A minibinder for the UPF0102 protein Gura_3756

The target is the UPF0102 protein Gura_3756 from Geotalea uraniireducens.

Target sequence: MRSEDRADNKSLGEQGEAIAVCYLKGRKYAIVERNFRCKCGEVDIIARDGKTIVFVEVKTRRNEACGPPQASVTPFKQRQISKAALTWLAKKMLLDAPARFDVVAILQRDHAVPEIEHIKDAFELAY

Starting minibinder: MSEEEREELRERRERLLKVALHLYYLVRDNYGDDKRELRKARRWLREVRREVREKERAGASDEEIIEVIKRKFKEFARISGKFLASQ

Folding the sequences together gives this model.
């Protein structure tokens, strides 16, 4: 078997992010940027829901043995995302814009359509 | 103005003040070794608080106070250009 004949070899996280992007586009969000990184942290997806800037954390799991995907984001991760979001807003001169933090939780079972849970306003700006 | 609209403006004002505080923490915690950048961020936050307080004492509306904070955000972007460029 040659690499040219293989399906996409994306990691589970990359597959989940692609699913989240498609889901958000179907909901009329505009995708502004993906995988923003800075010294302070990172954000998986930055989108616009109308005038609101939405910072999205994507959580993806394949195995149901551990239960459904955890929608909650740890306090450490909330701070990491918050720092990256503030950095991005400052760089874009959008610190006064309406903004929120969402989670898109994806359960990707073998041979099944992904199950998606979109939690709007999943957490507030953390420090 | 309705009570809902008045409450929304008050909440927006409070949110923007929290953003200002978090911007200072961001500089302090990640770039505190650069004393110049830290002094600029600390001075900027003091000025935000002072100008908002002065407007409050003068009886300014939440809308007027929000405009003050928006101007201070533009100033932050200019004085923190080195910090932002290093990201």
């Amino acid at each position: 078997m040659r690499s040219e004949d293989r399906a996409d070899n994306k990691s589970l996280g990359e597959q989940g992010e692609a699913i989240a992007v498609c889901y958000l586009k179907g909901r009329k969000y505009a995708i502004v940027e993906r995988n923003f990184r800075c010294k302070c942290g990172e954000v998986d997806i930055i989108a616009r829901d109308g005038k609101t800037i939405v910072f999205v954390e994507v959580k993806t799991r394949r195995n149901e043995a551990c239960g459904p995907p955890q929608a909650s984001v740890t306090p450490f991760k909330q701070r990491q995302i918050s720092k990256a979001a503030l950095t991005w807003l400052a760089k874009k001169m959008l610190l006064d814009a309406p903004a929120r933090f969402d989670v898109v939780a994806i359960l990707q079972r073998d041979h099944a359509v992904p199950e998606i849970e979109h939690i709007k306003d999943a957490f507030e700006l953390a420090y | 103005m309705s009570e809902e609209e008045r409450e929304e403006l008050r909440e927006r004002r409070e949110r923007l003040l929290k953003v200002a505080l978090h911007l200072y923490y961001l500089v302090r915690d990640n770039y505190g070794d650069d004393k110049r950048e830290l002094r600029k961020a600390r001075r900027w936050l003091r000025e935000v608080r002072r100008e908002v307080r002065e407007k409050e004492r003068a009886g300014a509306s939440d809308e007027e106070i929000i405009e003050v904070i928006k101007r201070k955000f533009k100033e932050f972007a200019r004085i923190s250009g080195k910090f932002l460029a290093s990201q």

All structures here are computed rather than measured, and every effect on binding is a prediction drawn from them.

The first candidate carries L23W, L26E, A77G and S86I. In the binder's first helix, Leu23 rests on target Leu86 and Leu95, and Leu26 on target Cys40 and Lys83. Ala77, in its third helix, meets target Met93, while its tail residue Ser86 grazes target Lys39. The candidate ranks far worse, with no reliable pose. Added bulk and charge on a largely nonpolar face may be responsible.

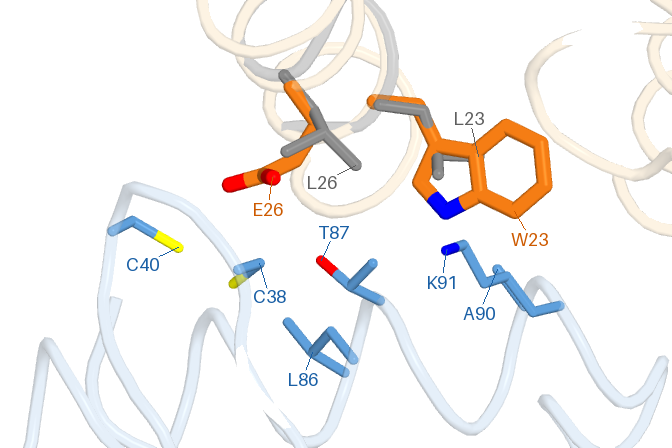
L26E and L23W near target Cys40, Leu86 and Ala90, with the old binder overlaid on the new pose, old side chains gray, new ones orange and target residues blue. In every panel, a dashed line is a polar contact in that particular model; the description keeps to bonds found in a majority of the models.

Next come R15Y, H22P, S80N and G81A. Of these binder positions, only His22 makes substantial contact, with target Leu86, Leu125 and Tyr127. Predicted affinity is about unchanged, and the start remains the working design. The proline keeps only target Tyr127, but the new tyrosine picks up target Leu125, perhaps compensating.

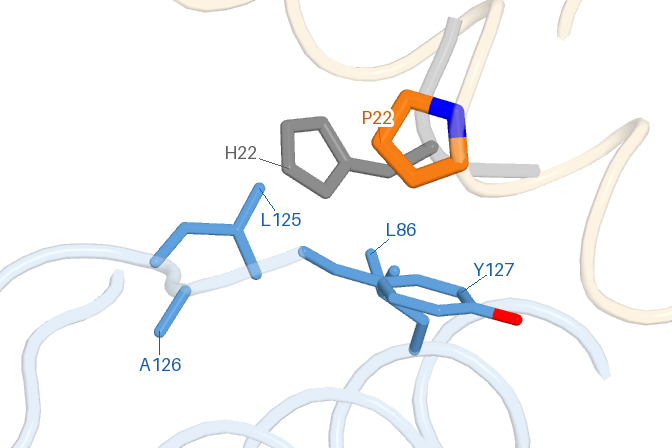
H22P beside target Leu86, Leu125 and Tyr127.

Another candidate combines R15Y, H22W, F73V and A77T. The binder's Phe73, in the third helix, lies against target Leu95 and Asp96. The modelled interaction gets much weaker. Although the tryptophan adds target Ala126, the valine reaches only target Leu95, and binder Leu84 leaves target Ala90 and Lys91. Losing the phenyl ring is one plausible cause.

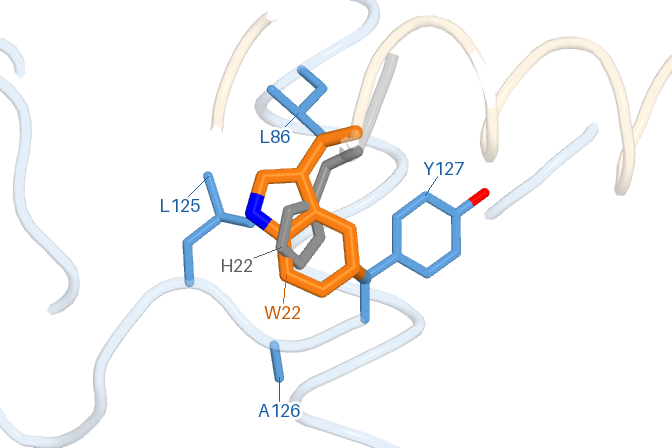
H22W with target Leu86, Leu125, Ala126 and Tyr127.

H22I, R28F, N30R and Y31E all alter the first helix. Binder Arg28 hydrogen-bonds to target Tyr127, while binder Asn30 and Tyr31 touch target Cys40 and Lys39 respectively. These replacements are predicted to weaken binding. Isoleucine keeps the histidine's partners and the new arginine meets target Lys39, but positions 28 and 31 disengage, which may explain the loss.

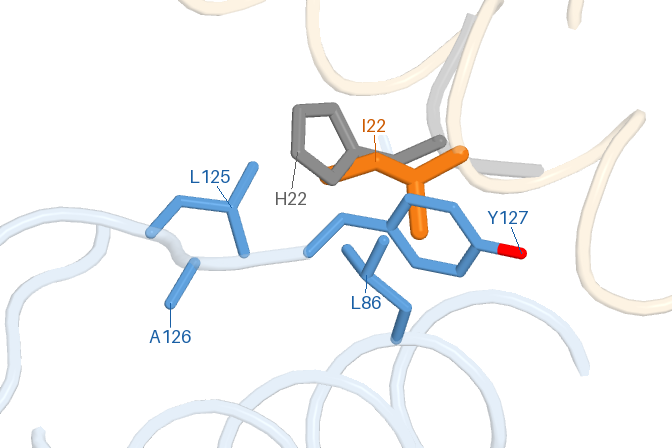
H22I beside target Leu86, Leu125 and Tyr127.

The set L23I, R28M, K70E and A77L includes binder Lys70, which forms a salt bridge with target Asp96. It probably ranks worse. The new leucine spans target Ala90, Met93 and Leu95, but the glutamate puts a negative charge beside target Asp96, and repulsion could outweigh the added packing.

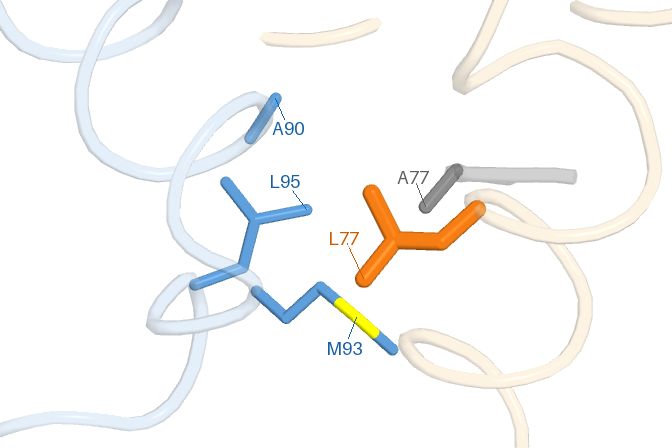
A77L among target Ala90, Met93 and Leu95.

L23V, D29L and F73H change two binder residues that lie on target Leu95, along with binder Asp29, which hydrogen-bonds to target Tyr127. Predicted affinity decreases sharply. The binder cannot be placed with confidence, so thinner nonpolar packing is only a tentative explanation.

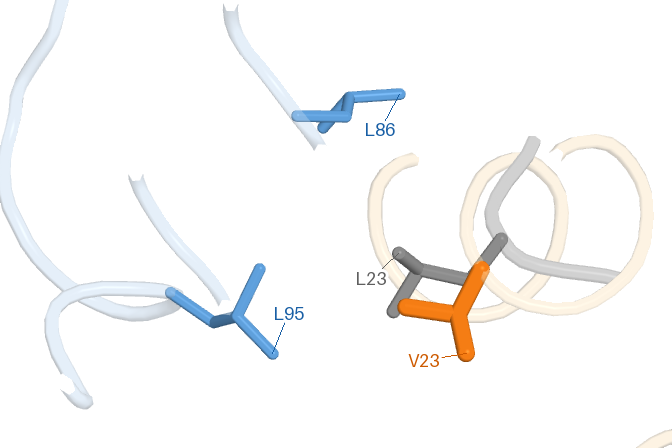
L23V near target Leu86 and Leu95.

The next candidate has V19M, L23I and Y31D. Binder Val19 only brushes target Leu86, Leu95 and Leu125. The ranking hardly moves, and the replacements are not kept. Methionine settles on target Leu86 and Leu95, possibly making up for the isoleucine's loss of target Leu86 and the aspartate's loss of target Lys39.

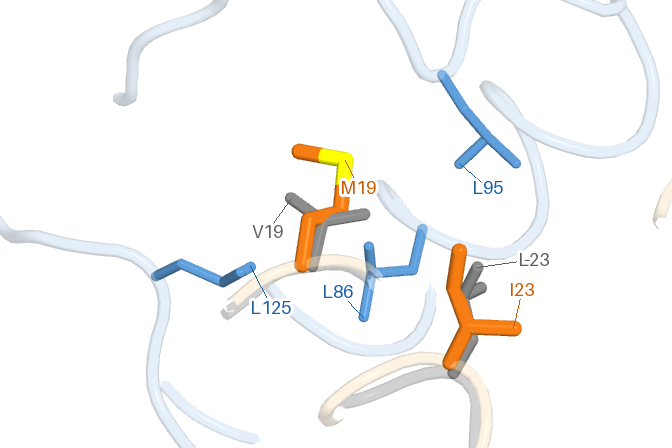
V19M and L23I with target Leu86, Leu95 and Leu125.

Y25F, L26A and F73K replace binder Tyr25, which leans on target Tyr127, the leucine over target Cys40 and Lys83, and the ring over target Leu95. The combination is predicted to weaken binding greatly, and no dependable pose emerges. Shortening one hydrophobic side chain and charging another plausibly removes support from both helices.

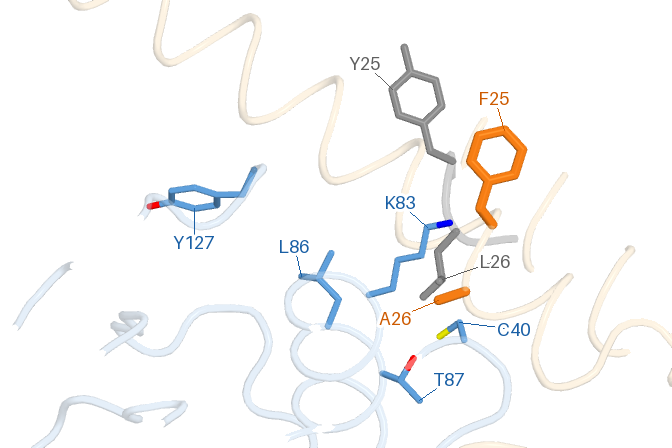
L26A and Y25F near target Cys40, Lys83 and Tyr127.

D29S and K74R act on the binder aspartate bonded to target Tyr127 and the binder lysine lying along target Met93. This pair ranks better and becomes the working design. Serine only skims target Lys83 and Tyr127, arginine keeps target Met93, and binder Gln87 gains a backbone hydrogen bond with target Lys39. These contacts do not clearly explain the gain.

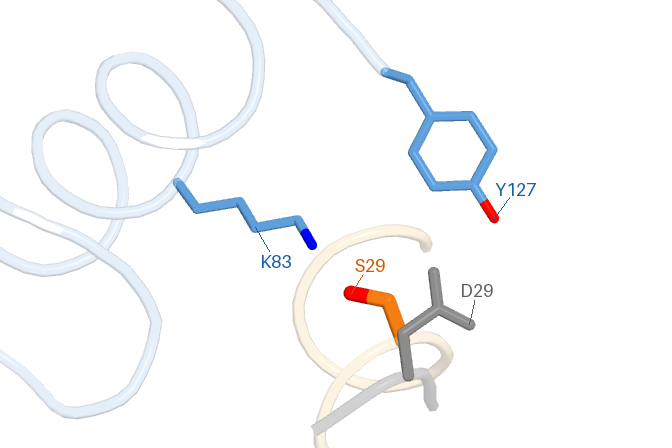
D29S beside target Lys83 and Tyr127.

On that background come R15Y, L26Q, S86Q and Q87E. Binder Leu26 sits on target Lys83, and binder Gln87 touches target Lys39 and Thr87. The modelled interaction gets far weaker. Binder Gln26 hydrogen-bonds to target Thr87 and the backbone of target Lys83, while the glutamate loses contact. New hydrogen bonds may not repay the cost of stripping water from a polar group.

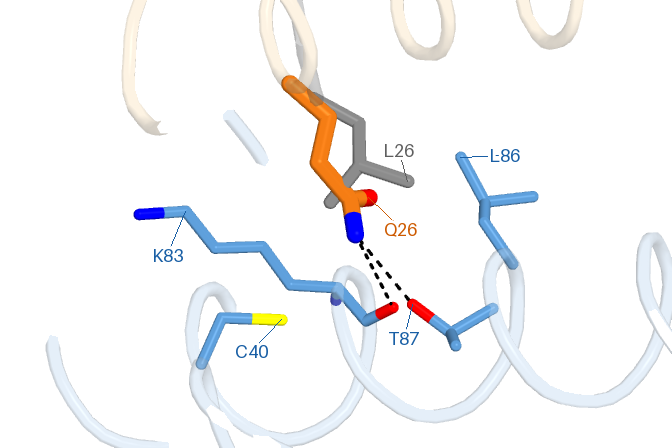
L26Q among target Cys40, Lys83, Leu86 and Thr87.

R15Y, H22Q, L84S and Q87I involve the binder's fourth helix, where Leu84 covers target Ala90 and bonds through its backbone to target Lys91. This candidate ranks much worse. Binder Gln22 adds a hydrogen bond to the backbone of target Ala126, but the serine makes no lasting contact, suggesting that lost leucine packing contributes.

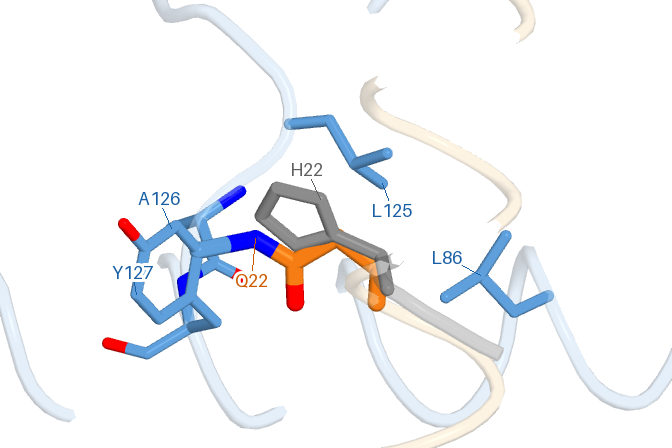
H22Q with target Leu86, Leu125, Ala126 and Tyr127.

L26Q, N30A, F73Y and R74Y change the binder's contacts with target Lys83, Met93, Leu95 and Asp96, plus a light touch on target Cys40. Predicted affinity decreases steeply. The glutamine again bonds to target Thr87, binder Tyr73 keeps only target Leu95, and binder Tyr25 and Arg28 release target Tyr127. Extra polarity at positions 26 and 73 is a possible cause.

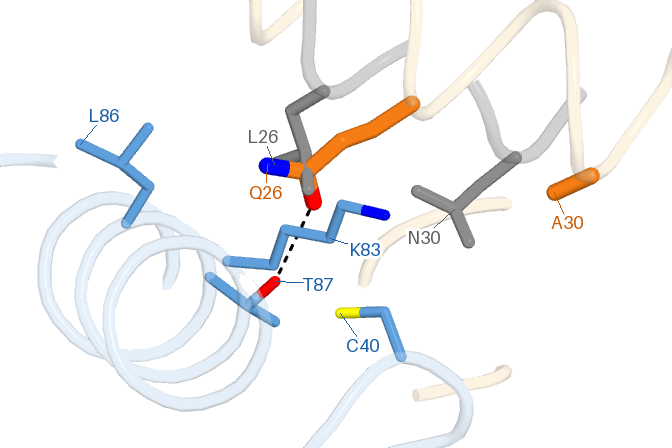
L26Q and N30A near target Cys40, Lys83 and Thr87.

H22Y, R28K and N30Y replace two binder residues touching target Tyr127 and the asparagine grazing target Cys40 and Lys83. Predicted binding holds about level, so the working design stands. Binder Tyr30 engages target Lys39 and Cys40, but the new lysine makes no contact and two hydrogen bonds near the binder's C-terminus disappear. Gains and losses may cancel.

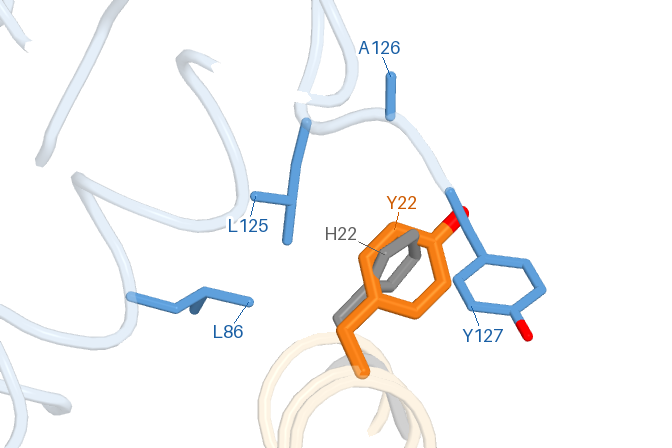
H22Y beside target Leu125, Ala126 and Tyr127.

Among E8R, H22G, K35R and R36E, only binder His22 starts in contact, with target Leu86, Leu125 and Tyr127. The set is predicted to strengthen binding, and all four replacements are carried forward. Glycine scarcely reaches the target, while binder Leu21 now lies against target Tyr127. Removing the side chain may let the helix seat differently, though the other replacements could also matter.

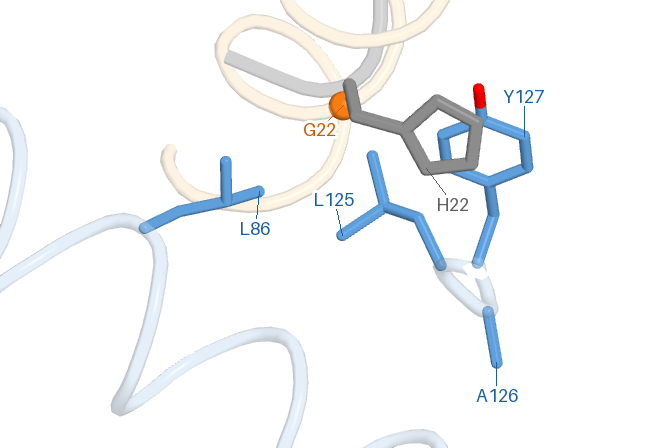
H22G near target Leu86, Leu125 and Tyr127.

R12L, G22Y and S29D follow. Binder Arg12 now forms a salt bridge with target Asp96, whereas the glycine and serine make only glancing contacts. The candidate ranks worse. Tyrosine packs broadly and aspartate regains its bond to target Tyr127, but the salt bridge goes, as do the contacts of binder Leu16 and Leu21. Those losses seem to count for more.

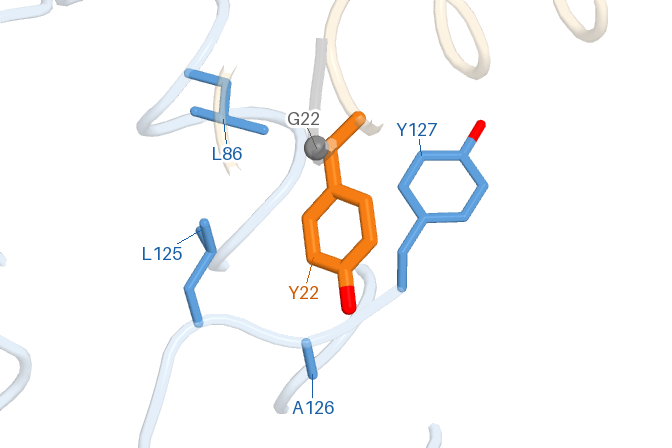
G22Y with target Leu86, Leu125, Ala126 and Tyr127.

L21T, G22V, F73Y and A77Y alter the binder's first helix opposite target Tyr127 and its third opposite target Met93, Leu95 and Asp96. A much weaker modelled interaction results. Binder Tyr77 bonds to the backbone of target Leu95, yet the threonine disengages and binder positions 12, 16 and 73 all lose target Asp96. The larger rings may displace the binder from that loop.

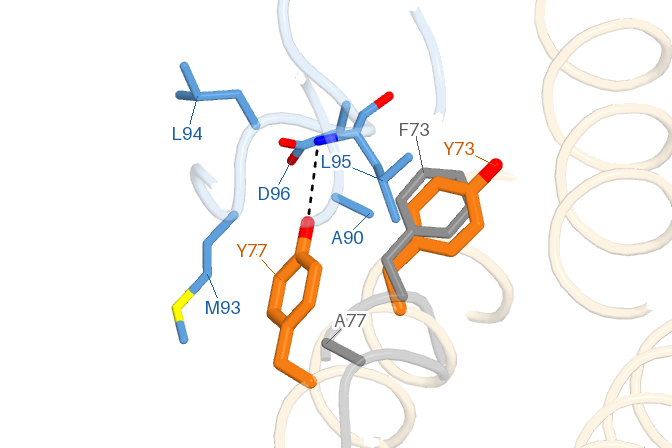
A77Y and F73Y beside target Met93, Leu95 and Asp96.

V27S, N30F and F83L change binder residues that have no persistent target contact in the working design. Predicted affinity increases slightly, and all three are kept. Binder Phe30 lies on target Lys39 and Cys40, with its backbone bonded to that lysine, and binder Ser29 gains a hydrogen bond to target Lys83. The ring may suit the lysine's hydrocarbon stem and the cysteine's sulfur, although its effect is not isolated.

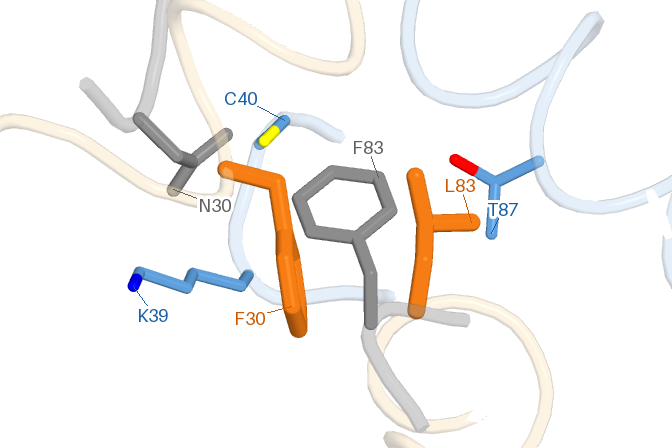
N30F and F83L with target Lys39, Cys40 and Thr87.

S29D and I69Y replace that bonded serine and a binder isoleucine that makes no target contact. The ranking is essentially the same, and neither is adopted. Aspartate forms a salt bridge with target Lys83 while binder Lys70 loses its own with target Asp96, perhaps an even trade.

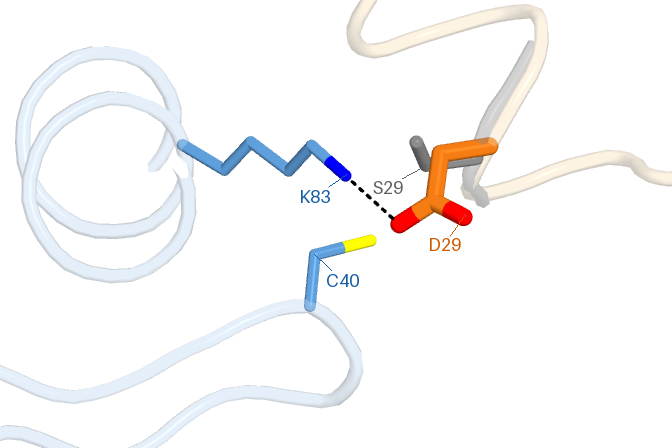
S29D beside target Cys40 and Lys83.

K18L and G22L are joined by the reversions F30N and L83F. Binder Lys18 pairs with target Glu124, binder Gly22 skims target Leu86 and Tyr127, and binder Phe30 covers target Lys39 and Cys40. The candidate ranks far worse and has no trustworthy pose. A lost charge pair, lost ring packing or crowding at position 22 could each contribute.

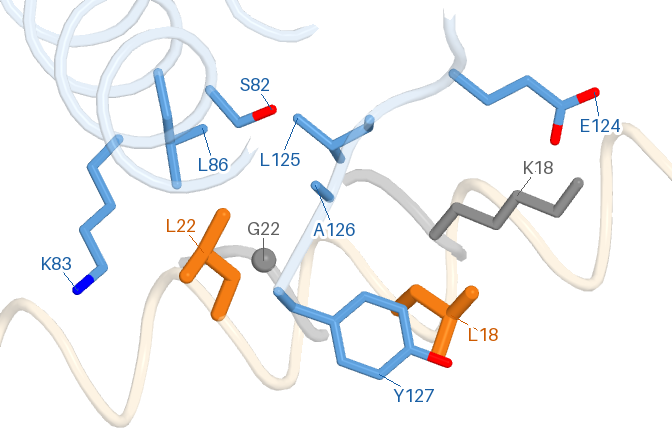
G22L and K18L near target Leu86, Glu124 and Tyr127.

The best design overall carries E8R, H22G, V27S, D29S, N30F, K35R, R36E, K74R and F83L. It ranks far better than the start, and its interface is predicted with confidence.

Final sequence: MSEEERERLRERRERLLKVALGLYYLSRSFYGDDREELRKARRWLREVRREVREKERAGASDEEIIEVIKRKFREFARISGKLLASQ

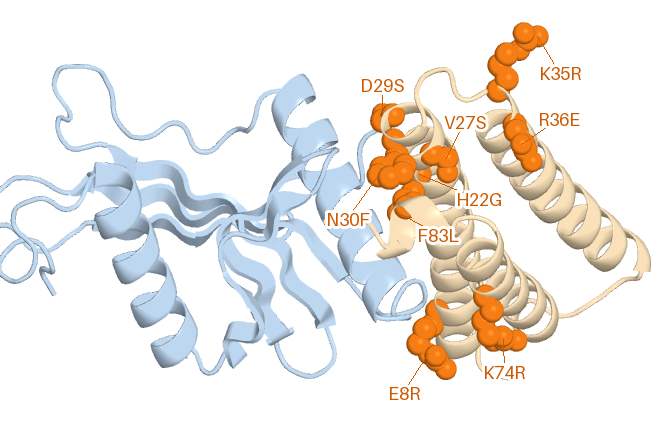
The final complex, with the target pale blue, the binder pale orange and side chains that differ from the start as orange spheres.

The predictions favor a binder with a nonpolar center: its Leu23 and Phe73 on target Leu95, its Leu26 on target Cys40, Lys83 and Leu86, its Ala77 on target Met93, and its Leu84 on target Ala90 and Lys91. Binder Leu21 and Tyr25 flank target Tyr127, and a ring at binder position 30 covers target Lys39 and Cys40. Around this center, the favored design offers Arg12 and Lys70 to target Asp96, Lys18 to target Glu124, and a small polar residue at position 29 to target Lys83.

The predictions argue against replacing binder Leu26 or Phe73, since every candidate that does so ranks far worse, although always with other replacements present. An acidic side chain facing target Asp96 also looks unfavorable. At binder position 22 they favor glycine in this design, though candidates with proline or tyrosine can match those with histidine. Added contacts are a poor guide to predicted affinity when they come at the expense of nonpolar packing or the surrounding charge pairs.